# Fitting a minibinder to a helical face of a GAF domain-containing protein

The site on this GAF domain-containing protein poses a mixed chemical problem. Its helices display a nonpolar patch of valine, leucine and alanine, bordered by threonines, glutamines and charged side chains, mostly acidic. A binder has to cover the patch while compensating the nearby polar groups for any water it displaces.

Target sequence: MRKNPERLQALKSLALLDTGAEVAYDDLTRTLAQTFDVPIALVNLLDADRDWFKACIGVSLMESPVETSFCEIFFHCDDDLLVIPDTAADPIFASHPLVVGAPFIRFYASARLAFEGHTVGTLCIYDVQPKQVSAEQVETLKVLRLATMETFAQRTRAA

Starting minibinder, 63 residues: MTMQERLELLFATFLVENKVGHERRVRYVKEFPKFAVKFAKMSKEEQEKGYEEVKAELERLSQ

This is the structural model for those sequences.
């Protein structure tokens, strides 16, 4: 669950929340945006009461409320990757506030970021147009997920 | 860990440890999955050989 104390401690131990931009995470969002040809890409951290964006392209805010989180779904499933080619056609997301209202998100894909056995964040990408994702693009998302998680491991080794 | 997972981790580690420029990184993350999809369909013997070939190539690219 989102407010699990052990999860929040794992997230806090990364020392990423409310810190400045870092090239490693900005590079990941640029890579995501280009490889999927999408306008919005995030390295998202799932704080207790907000989604906080360690890196972002295509959004002007560095955080968003839990009430509009797409990635909240990862607290209710065991999947490590989600690909929703058309949110308006998806039974879970069709009524989402950001699908039925601005910015009218039509494509959502994401990967669970785990640290110390807990879900601490996501890589996520969005578009306002439906999009089909190839098997190769799914492999790209898997590799970038693992790369991001490796940066978490390196960060705690350096500390 | 499956051989597929080992290959994926090998790519991921390469990307993190080698600070290549953005254009080259985008090329790698588009090219490696093409092999990874084929790799998933290989026999175990083919996977062992393919893994070592990829590892050697990534080591060359790291120089």
């Amino acid at each position: 669950m989102r407010k699990n104390p052990e999860r929040l401690q794992a997230l806090k131990s990364l020392a990423l929340l409310d810190t400045g931009a870092e090239v490693a995470y900005d590079d990941l969002t640029r890579t995501l945006a280009q490889t999927f040809d999408v306008p919005i890409a995030l390295v998202n951290l799932l704080d207790a009461d907000r989604d906080w964006f360690k890196a972002c392209i295509g959004v002007s805010l560095m955080e968003s409320p839990v009430e509009t989180s797409f990635c909240e779904i990862f607290f209710h499933c065991d999947d490590d990757l989600l690909v929703i080619p058309d949110t308006a056609a998806d039974p879970i997301f069709a009524s989402h506030p950001l699908v039925v209202g601005a910015p009218f998100i039509r494509f959502y894909a994401s990967a669970r970021l785990a640290f110390e056995g807990h879900t601490v964040g996501t890589l996520c990408i969005y578009d306002v147009q439906p999009k089909q994702v190839s098997a190769e693009q799914v492999e790209t998302l898997k590799v970038l997920r693992l790369a991001t998680m490796e940066t978490f491991a390196q960060r705690t080794r350096a500390a | 860990m499956t051989m597929q997972e080992r290959l994926e981790l090998l790519f991921a580690t390469f990307l993190v440890e080698n600070k290549v420029g953005h254009e080259r990184r985008v090329r790698y993350v588009k090219e490696f999955p093409k092999f990874a999809v084929k790799f998933a369909k290989m026999s175990k013997e083919e996977q062992e050989k393919g893994y070592e070939e990829v590892k050697a190539e990534l080591e060359r690219l790291s120089q």

All structures and outcomes here are computed predictions, and none was measured in a laboratory.

At the start, binder helix 1 lays Phe11, Ala12 and Val16 along the target stretch from Val143 to Thr151. Binder helix 2 runs from target Asp27 and Thr31 across to target Glu136 and Thr140. Each candidate mutates the running best, initially the starting design, and replaces it only if predicted to be better.

## Along the two binder helices

Candidate 1. Binder Lys34, in helix 2, only grazes target Glu136. What does K34N do?

Prediction: Predicted affinity is much lower, and the binder can no longer be placed with confidence. So slight a contact hardly explains this, although lysine may offer a longer-range attraction to the acidic surface that asparagine lacks.

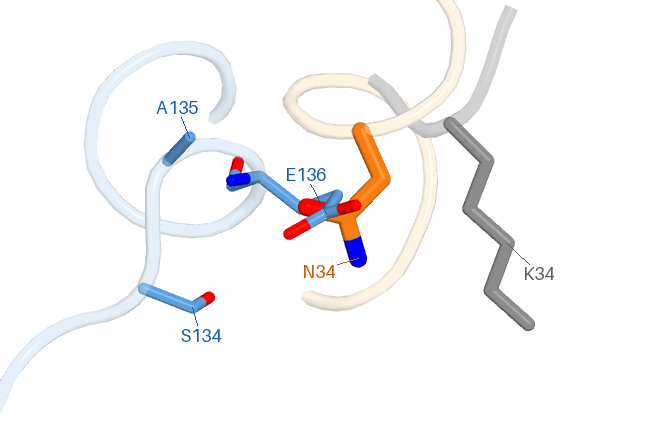
K34N laid onto the earlier pose near target Glu136, with the old side chain gray, the new one orange and target residues blue. Throughout, dashed lines are the polar contacts of just the one model drawn; the text counts only contacts that most of the models share.

Candidate 2. In helix 1, binder Glu8 rests on target Val143 near the like-charged Glu139, while binder Ala12 lies against target Leu146 and Ala147. How do E8Q and A12L fare together?

Prediction: The pair is predicted to be severely damaging, and no reliable pose emerges. Leucine may be too bulky for alanine's place, but this candidate cannot separate the mutations.

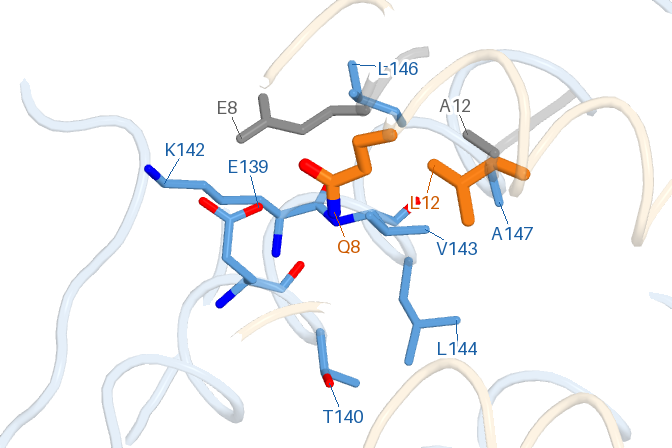
E8Q and A12L overlaid on the earlier pose, near target Glu139, Val143, Leu146 and Ala147.

Candidate 3. Binder Val16, further along helix 1, touches target Ala147, Glu150 and Thr151. What follows from V16A?

Prediction: Predicted affinity decreases sharply. Alanine retains target Ala147 and Glu150 but misses Thr151, and binder Val26 loses target Gln34. Valine's branches probably fill space that a lone methyl group leaves empty.

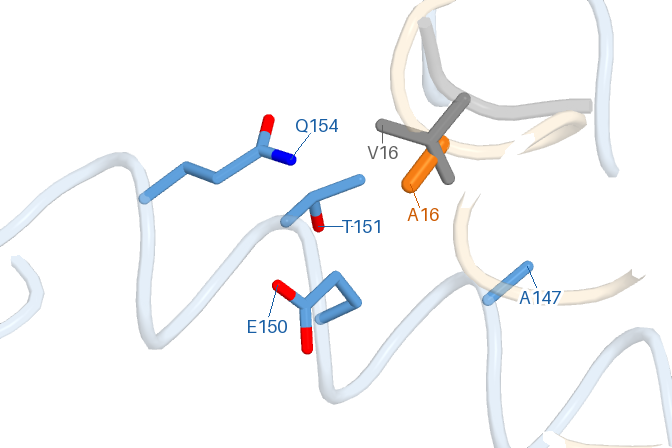
V16A beside target Ala147, Glu150 and Thr151.

Candidate 4. Binder Glu8 lies on target Val143, with its negative charge near target Glu139. What happens when E8K reverses that charge?

Prediction: The predicted effect is strongly negative. Lysine keeps target Val143 and forms a salt bridge with Glu139, but approaches the target's positive Lys142. Binder Glu17 gains a hydrogen bond to target Gln154, while binder Pro33, Ala36 and Val37 lose target Thr140, Glu139 and Ala135, respectively. The new salt bridge may come at the cost of seating helix 2.

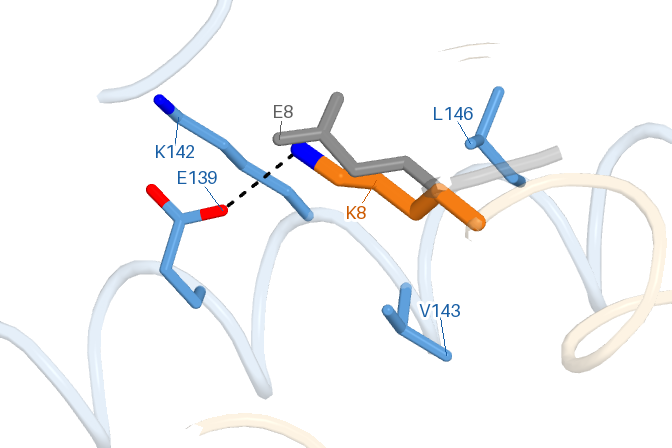
E8K with target Glu139, Lys142 and Val143.

Candidate 5. Binder Val37, in helix 2, covers target Ala135 and Glu136. What is expected of V37G?

Prediction: Predicted affinity is far lower, with no dependable placement of the binder. Glycine removes the side chain and tends to destabilize helices, and either could matter. The starting design remains the running best.

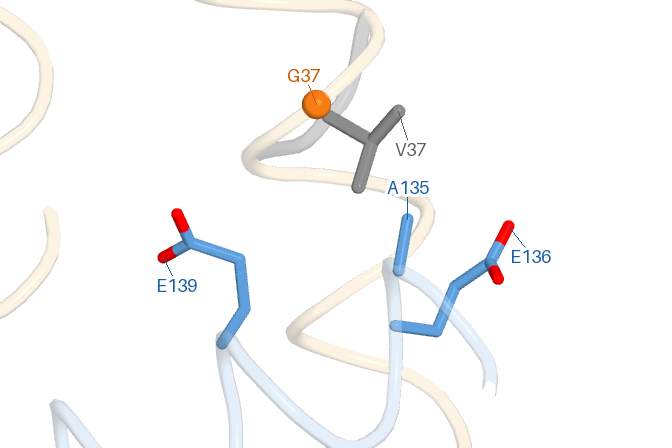
V37G superimposed on the earlier pose beside target Ala135 and Glu136.

## The nonpolar patch and its charged borders

Candidate 6. Binder Glu8 sits by target Val143 and Glu139. In helix 2, binder Arg25 touches target Thr31 and forms a salt bridge with Asp27, close to the target's like-charged Arg30. What do E8R and R25M do together?

Prediction: Predicted affinity is higher, and both mutations enter the running best. Binder Arg8 pairs with target Glu139 and lies against Val143 and Lys142, despite the latter's charge. Binder Met25 gives up the salt bridge and settles on target Leu28 and Thr31. Binder His22 gains contact with target Asp27 and a hydrogen bond to Thr31, and binder Val16 reaches target Gln154. Meanwhile, binder Val29 loses its backbone hydrogen bond to target Thr140, and binder Pro33 leaves target Glu139. Better charge pairing and new nonpolar contact may both help, but neither mutation can be credited alone.

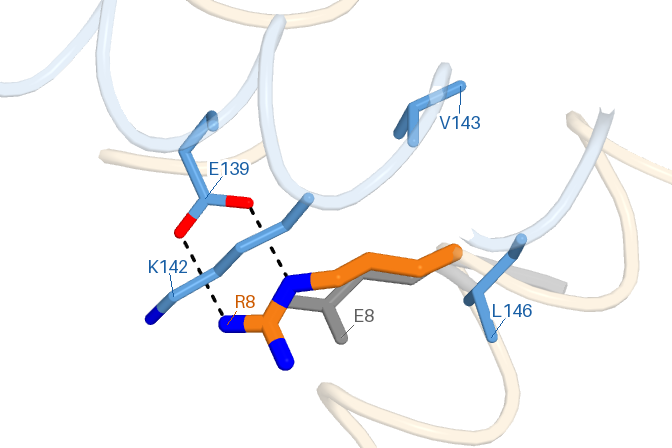
E8R with target Glu139, Lys142 and Val143.

Candidate 7. In helix 1, binder Leu9 skims target Leu146, and binder Val16 now meets target Ala147, Glu150, Thr151 and Gln154. How does L9Y with V16A compare?

Prediction: Predicted affinity decreases. Tyrosine only brushes target Leu146 and Glu150, and alanine loses target Thr151 and Gln154. Gains elsewhere, including binder Arg8 against target Leu146, do not compensate. Given candidate 3, the shortened side chain is a likely contributor.

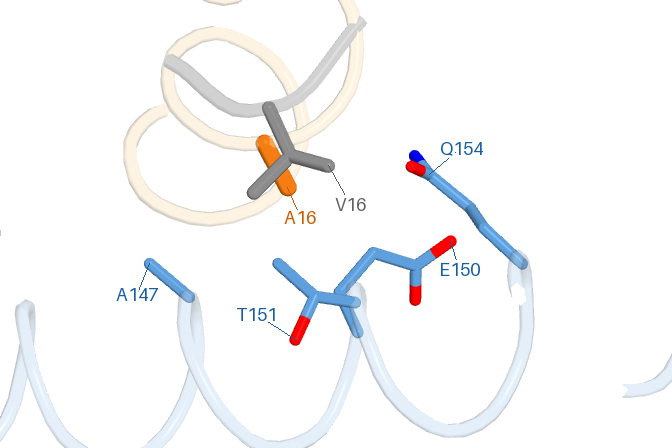
V16A near target Ala147, Glu150, Thr151 and Gln154.

Candidate 8. Binder Arg8 pairs with target Glu139, and binder Ala12 faces target Leu146 and Ala147. What comes of R8Y with A12W?

Prediction: This combination is predicted to be highly damaging, and it yields no trustworthy pose. Tyrosine cannot make the salt bridge, and tryptophan may hold the helices apart.

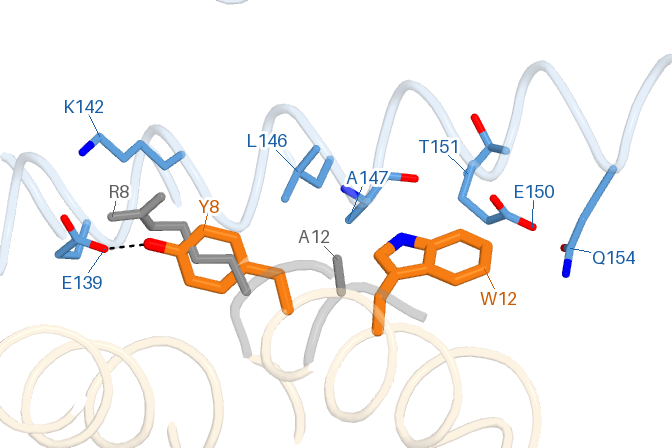
R8Y and A12W with target Glu139, Leu146 and Ala147.

Candidate 9. Binder Glu17, in helix 1, lies near the like-charged target Glu150, and binder Gly21, in the loop, scarcely reaches target Asp27. What is the effect of E17L with G21H?

Prediction: The predicted effect is negative. Leucine makes only glancing contact with target Gln154, as histidine does with target Asp27. Binder Val16 loses target Gln154, although binder Val29 and Pro33 recover the contacts lost in candidate 6. These shifts give no clear explanation; the loop may need glycine's flexibility.

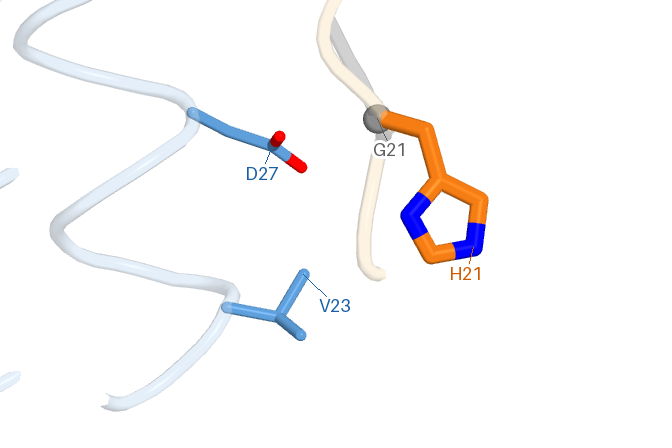
G21H near target Val23 and Asp27.

## Early helix 2 and the neighboring face of helix 1

Candidate 10. Binder His22 touches target Asp27, Arg30 and Gln34, with hydrogen bonds to Thr31 and Gln34. What does H22N change?

Prediction: The mutation is predicted to be tolerated, with no clear gain, so histidine stays. Asparagine preserves the hydrogen bonds but fits less closely against target Gln34, and binder Val16 loses target Gln154. Hydrogen bonding may matter more here than the ring.

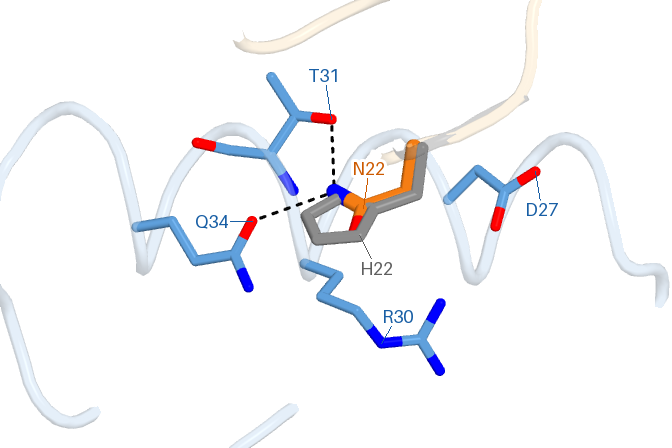
H22N among target Asp27, Arg30, Thr31 and Gln34.

Candidate 11. Binder Val16 sits among target Ala147, Glu150, Thr151 and Gln154, and binder Met25 rests on target Leu28 and Thr31. How do V16L and M25W fare?

Prediction: Predicted affinity is much lower, and the binding pose becomes uncertain. Both side chains grow, so crowding at either position is plausible.

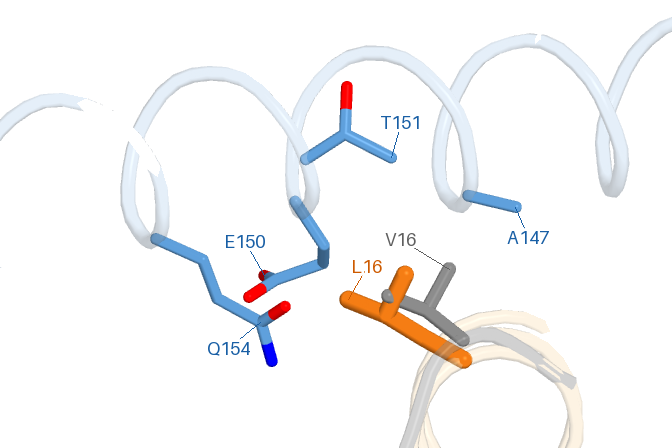
V16L beside target Ala147, Glu150 and Thr151.

Candidate 12. Binder Arg8 contacts target Glu139, Lys142 and Val143, a turn away from binder Ala12 on target Leu146 and Ala147. What about R8V with A12Y?

Prediction: The predicted effect is large and negative. No convincing complex is available to inspect, but as in candidate 8, the pair removes a charge partner and introduces a ring that may not fit.

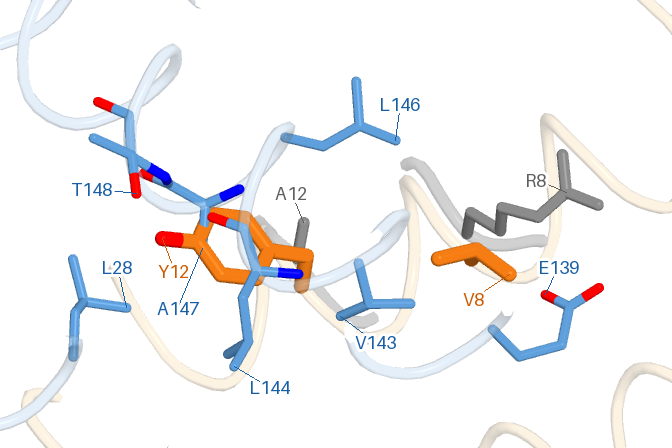
R8V and A12Y laid onto the earlier pose near target Glu139, Val143, Leu146 and Ala147.

Candidate 13. Binder Val26 leans on target Thr31 and Gln34. What happens when V26T swaps a methyl group for a hydroxyl?

Prediction: Predicted affinity is about unchanged, and valine is kept. Threonine touches the same residues only lightly, which suggests that close contact here contributes little.

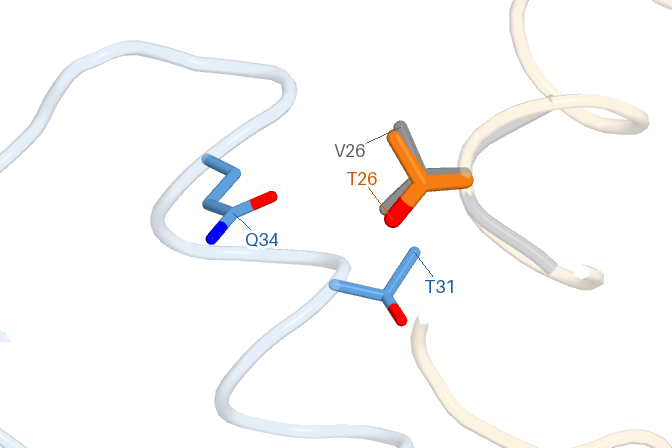
V26T next to target Thr31 and Gln34.

Candidate 14. Binder Ala12 lies against target Leu146 and Ala147. What does A12L do alone?

Prediction: Predicted affinity decreases steeply, and the binder finds no reliable pose. Leucine suits nonpolar neighbors chemically, so size is the likely problem. This mutation could be enough to account for candidate 2.

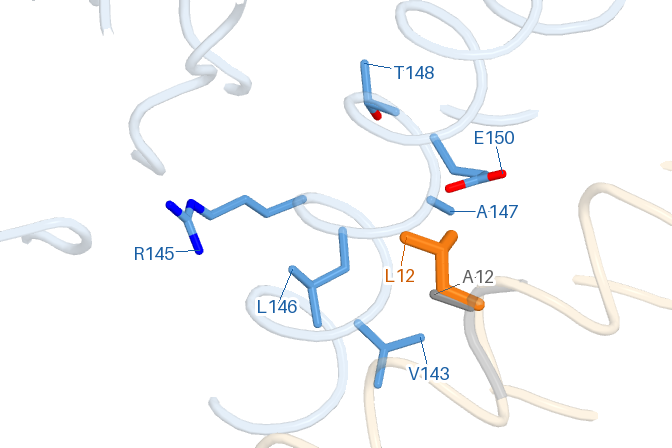
A12L overlaid on the earlier pose by target Val143, Leu146 and Ala147.

Candidate 15. Binder Met25 covers target Leu28 and Thr31, and binder Val37 covers target Ala135 and Glu136. What follows from M25S with V37H?

Prediction: Together they are predicted to be very damaging. Neither new residue holds a consistent target contact. Binder Val20 and Gly21 pick up contacts around target Asp27, but binder His22 loses its packing against target Asp27 and Arg30, and binder Val16 loses target Gln154. Helix 2 may shift when these widely spaced nonpolar supports are removed.

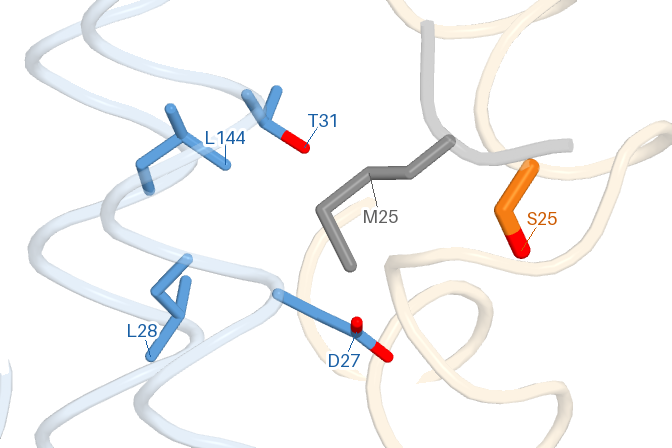
M25S with target Asp27, Leu28 and Thr31.

## The target helix from Glu136 to Ala147

Candidate 16. Binder Ala12 presents only a methyl group to target Leu146 and Ala147. How does A12W fare by itself?

Prediction: Predicted affinity is far lower, and no pose can be assigned confidently. Aliphatic and aromatic replacements now agree, suggesting that the helices approach too closely here for a large side chain.

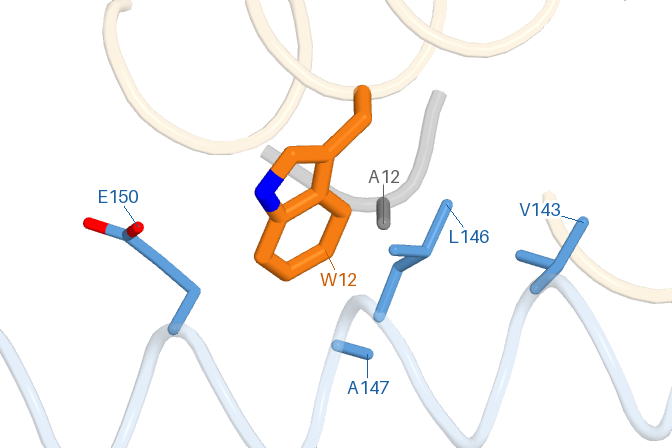
A12W near target Val143, Leu146 and Ala147.

Candidate 17. Binder Arg8 bridges to target Glu139 and lies along target Lys142 and Val143. What is the effect of R8G?

Prediction: Predicted affinity is lower. Glycine loses the salt bridge and barely reaches target Val143 and Leu146. Arginine probably contributes through charge, packing or helix stability. Positive charge alone seems insufficient, given lysine's result in the starting design.

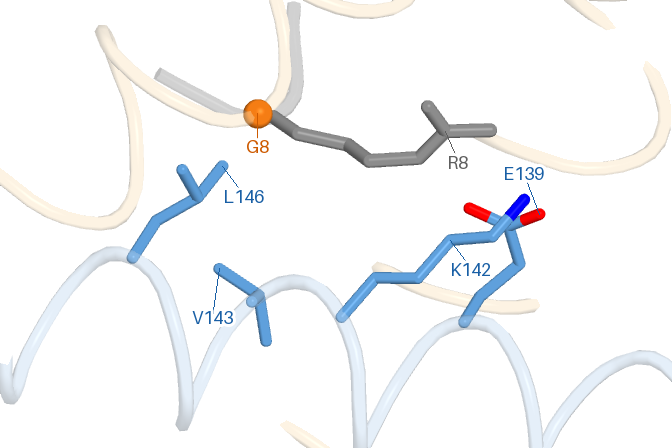
R8G with target Glu139, Lys142, Val143 and Leu146.

Candidate 18. Binder Pro33, within helix 2, touches target Glu136 and Thr140. What does P33S do?

Prediction: The mutation is predicted to be advantageous and joins the running best. Serine keeps contact with target Glu136 and hydrogen-bonds to both the backbone and side chain of target Thr140. Binder Met25 gains target Asp27 and binder Lys30 gains target Thr35, while binder Arg8 loses target Val143. The hydroxyl probably satisfies polar groups that proline cannot, and removing proline may also relax the helix.

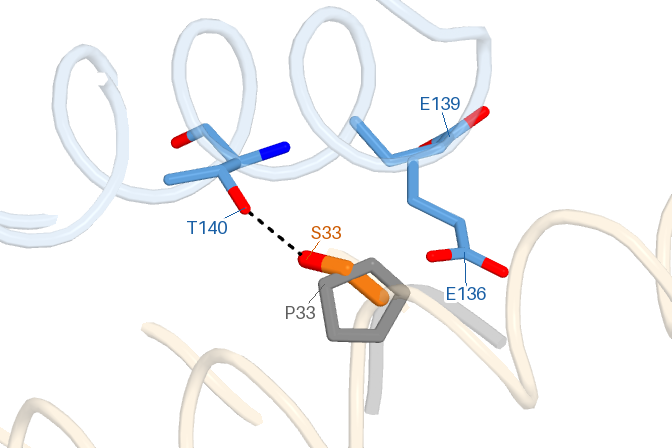
P33S beside target Glu136, Glu139 and Thr140.

## The whole interface

The overall best is candidate 18, carrying E8R, R25M and P33S. Its interface is modelled with confidence, and its predicted affinity is much higher than that of the starting design.

Final sequence: MTMQERLRLLFATFLVENKVGHERMVRYVKEFSKFAVKFAKMSKEEQEKGYEEVKAELERLSQ

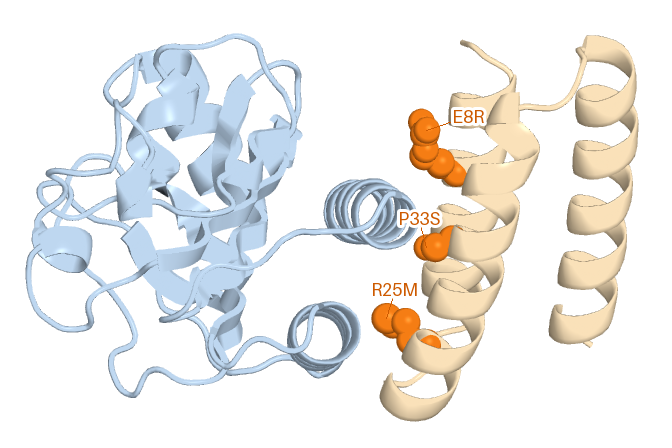
The final complex, with the target pale blue, the binder pale orange and side chains that differ from the start as orange spheres.

On binder helix 1, the predictions favor a close nonpolar fit: Phe11 on target Val143, a small Ala12 against target Leu146 and Ala147, and a branched Val16 reaching target Thr151. Beside these, they favor binder Arg8 paired with target Glu139, though its advantage over glutamate appears only in a candidate that also carries R25M.

On binder helix 2, they favor a hydrogen-bonding histidine or asparagine at position 22 for target Thr31 and Gln34, a flexible nonpolar methionine at 25 for target Leu28, and serine at 33 for target Thr140. Binder Lys34 and Val37 are best retained near target Glu136, while binder position 26 accepts valine or threonine.

The predictions argue against bulk at binder position 12, alanine at 16, asparagine at 34, and glycine at 8 or 37. They also caution against judging a mutation by its salt bridge alone, since a new charge pair can come with lost packing elsewhere.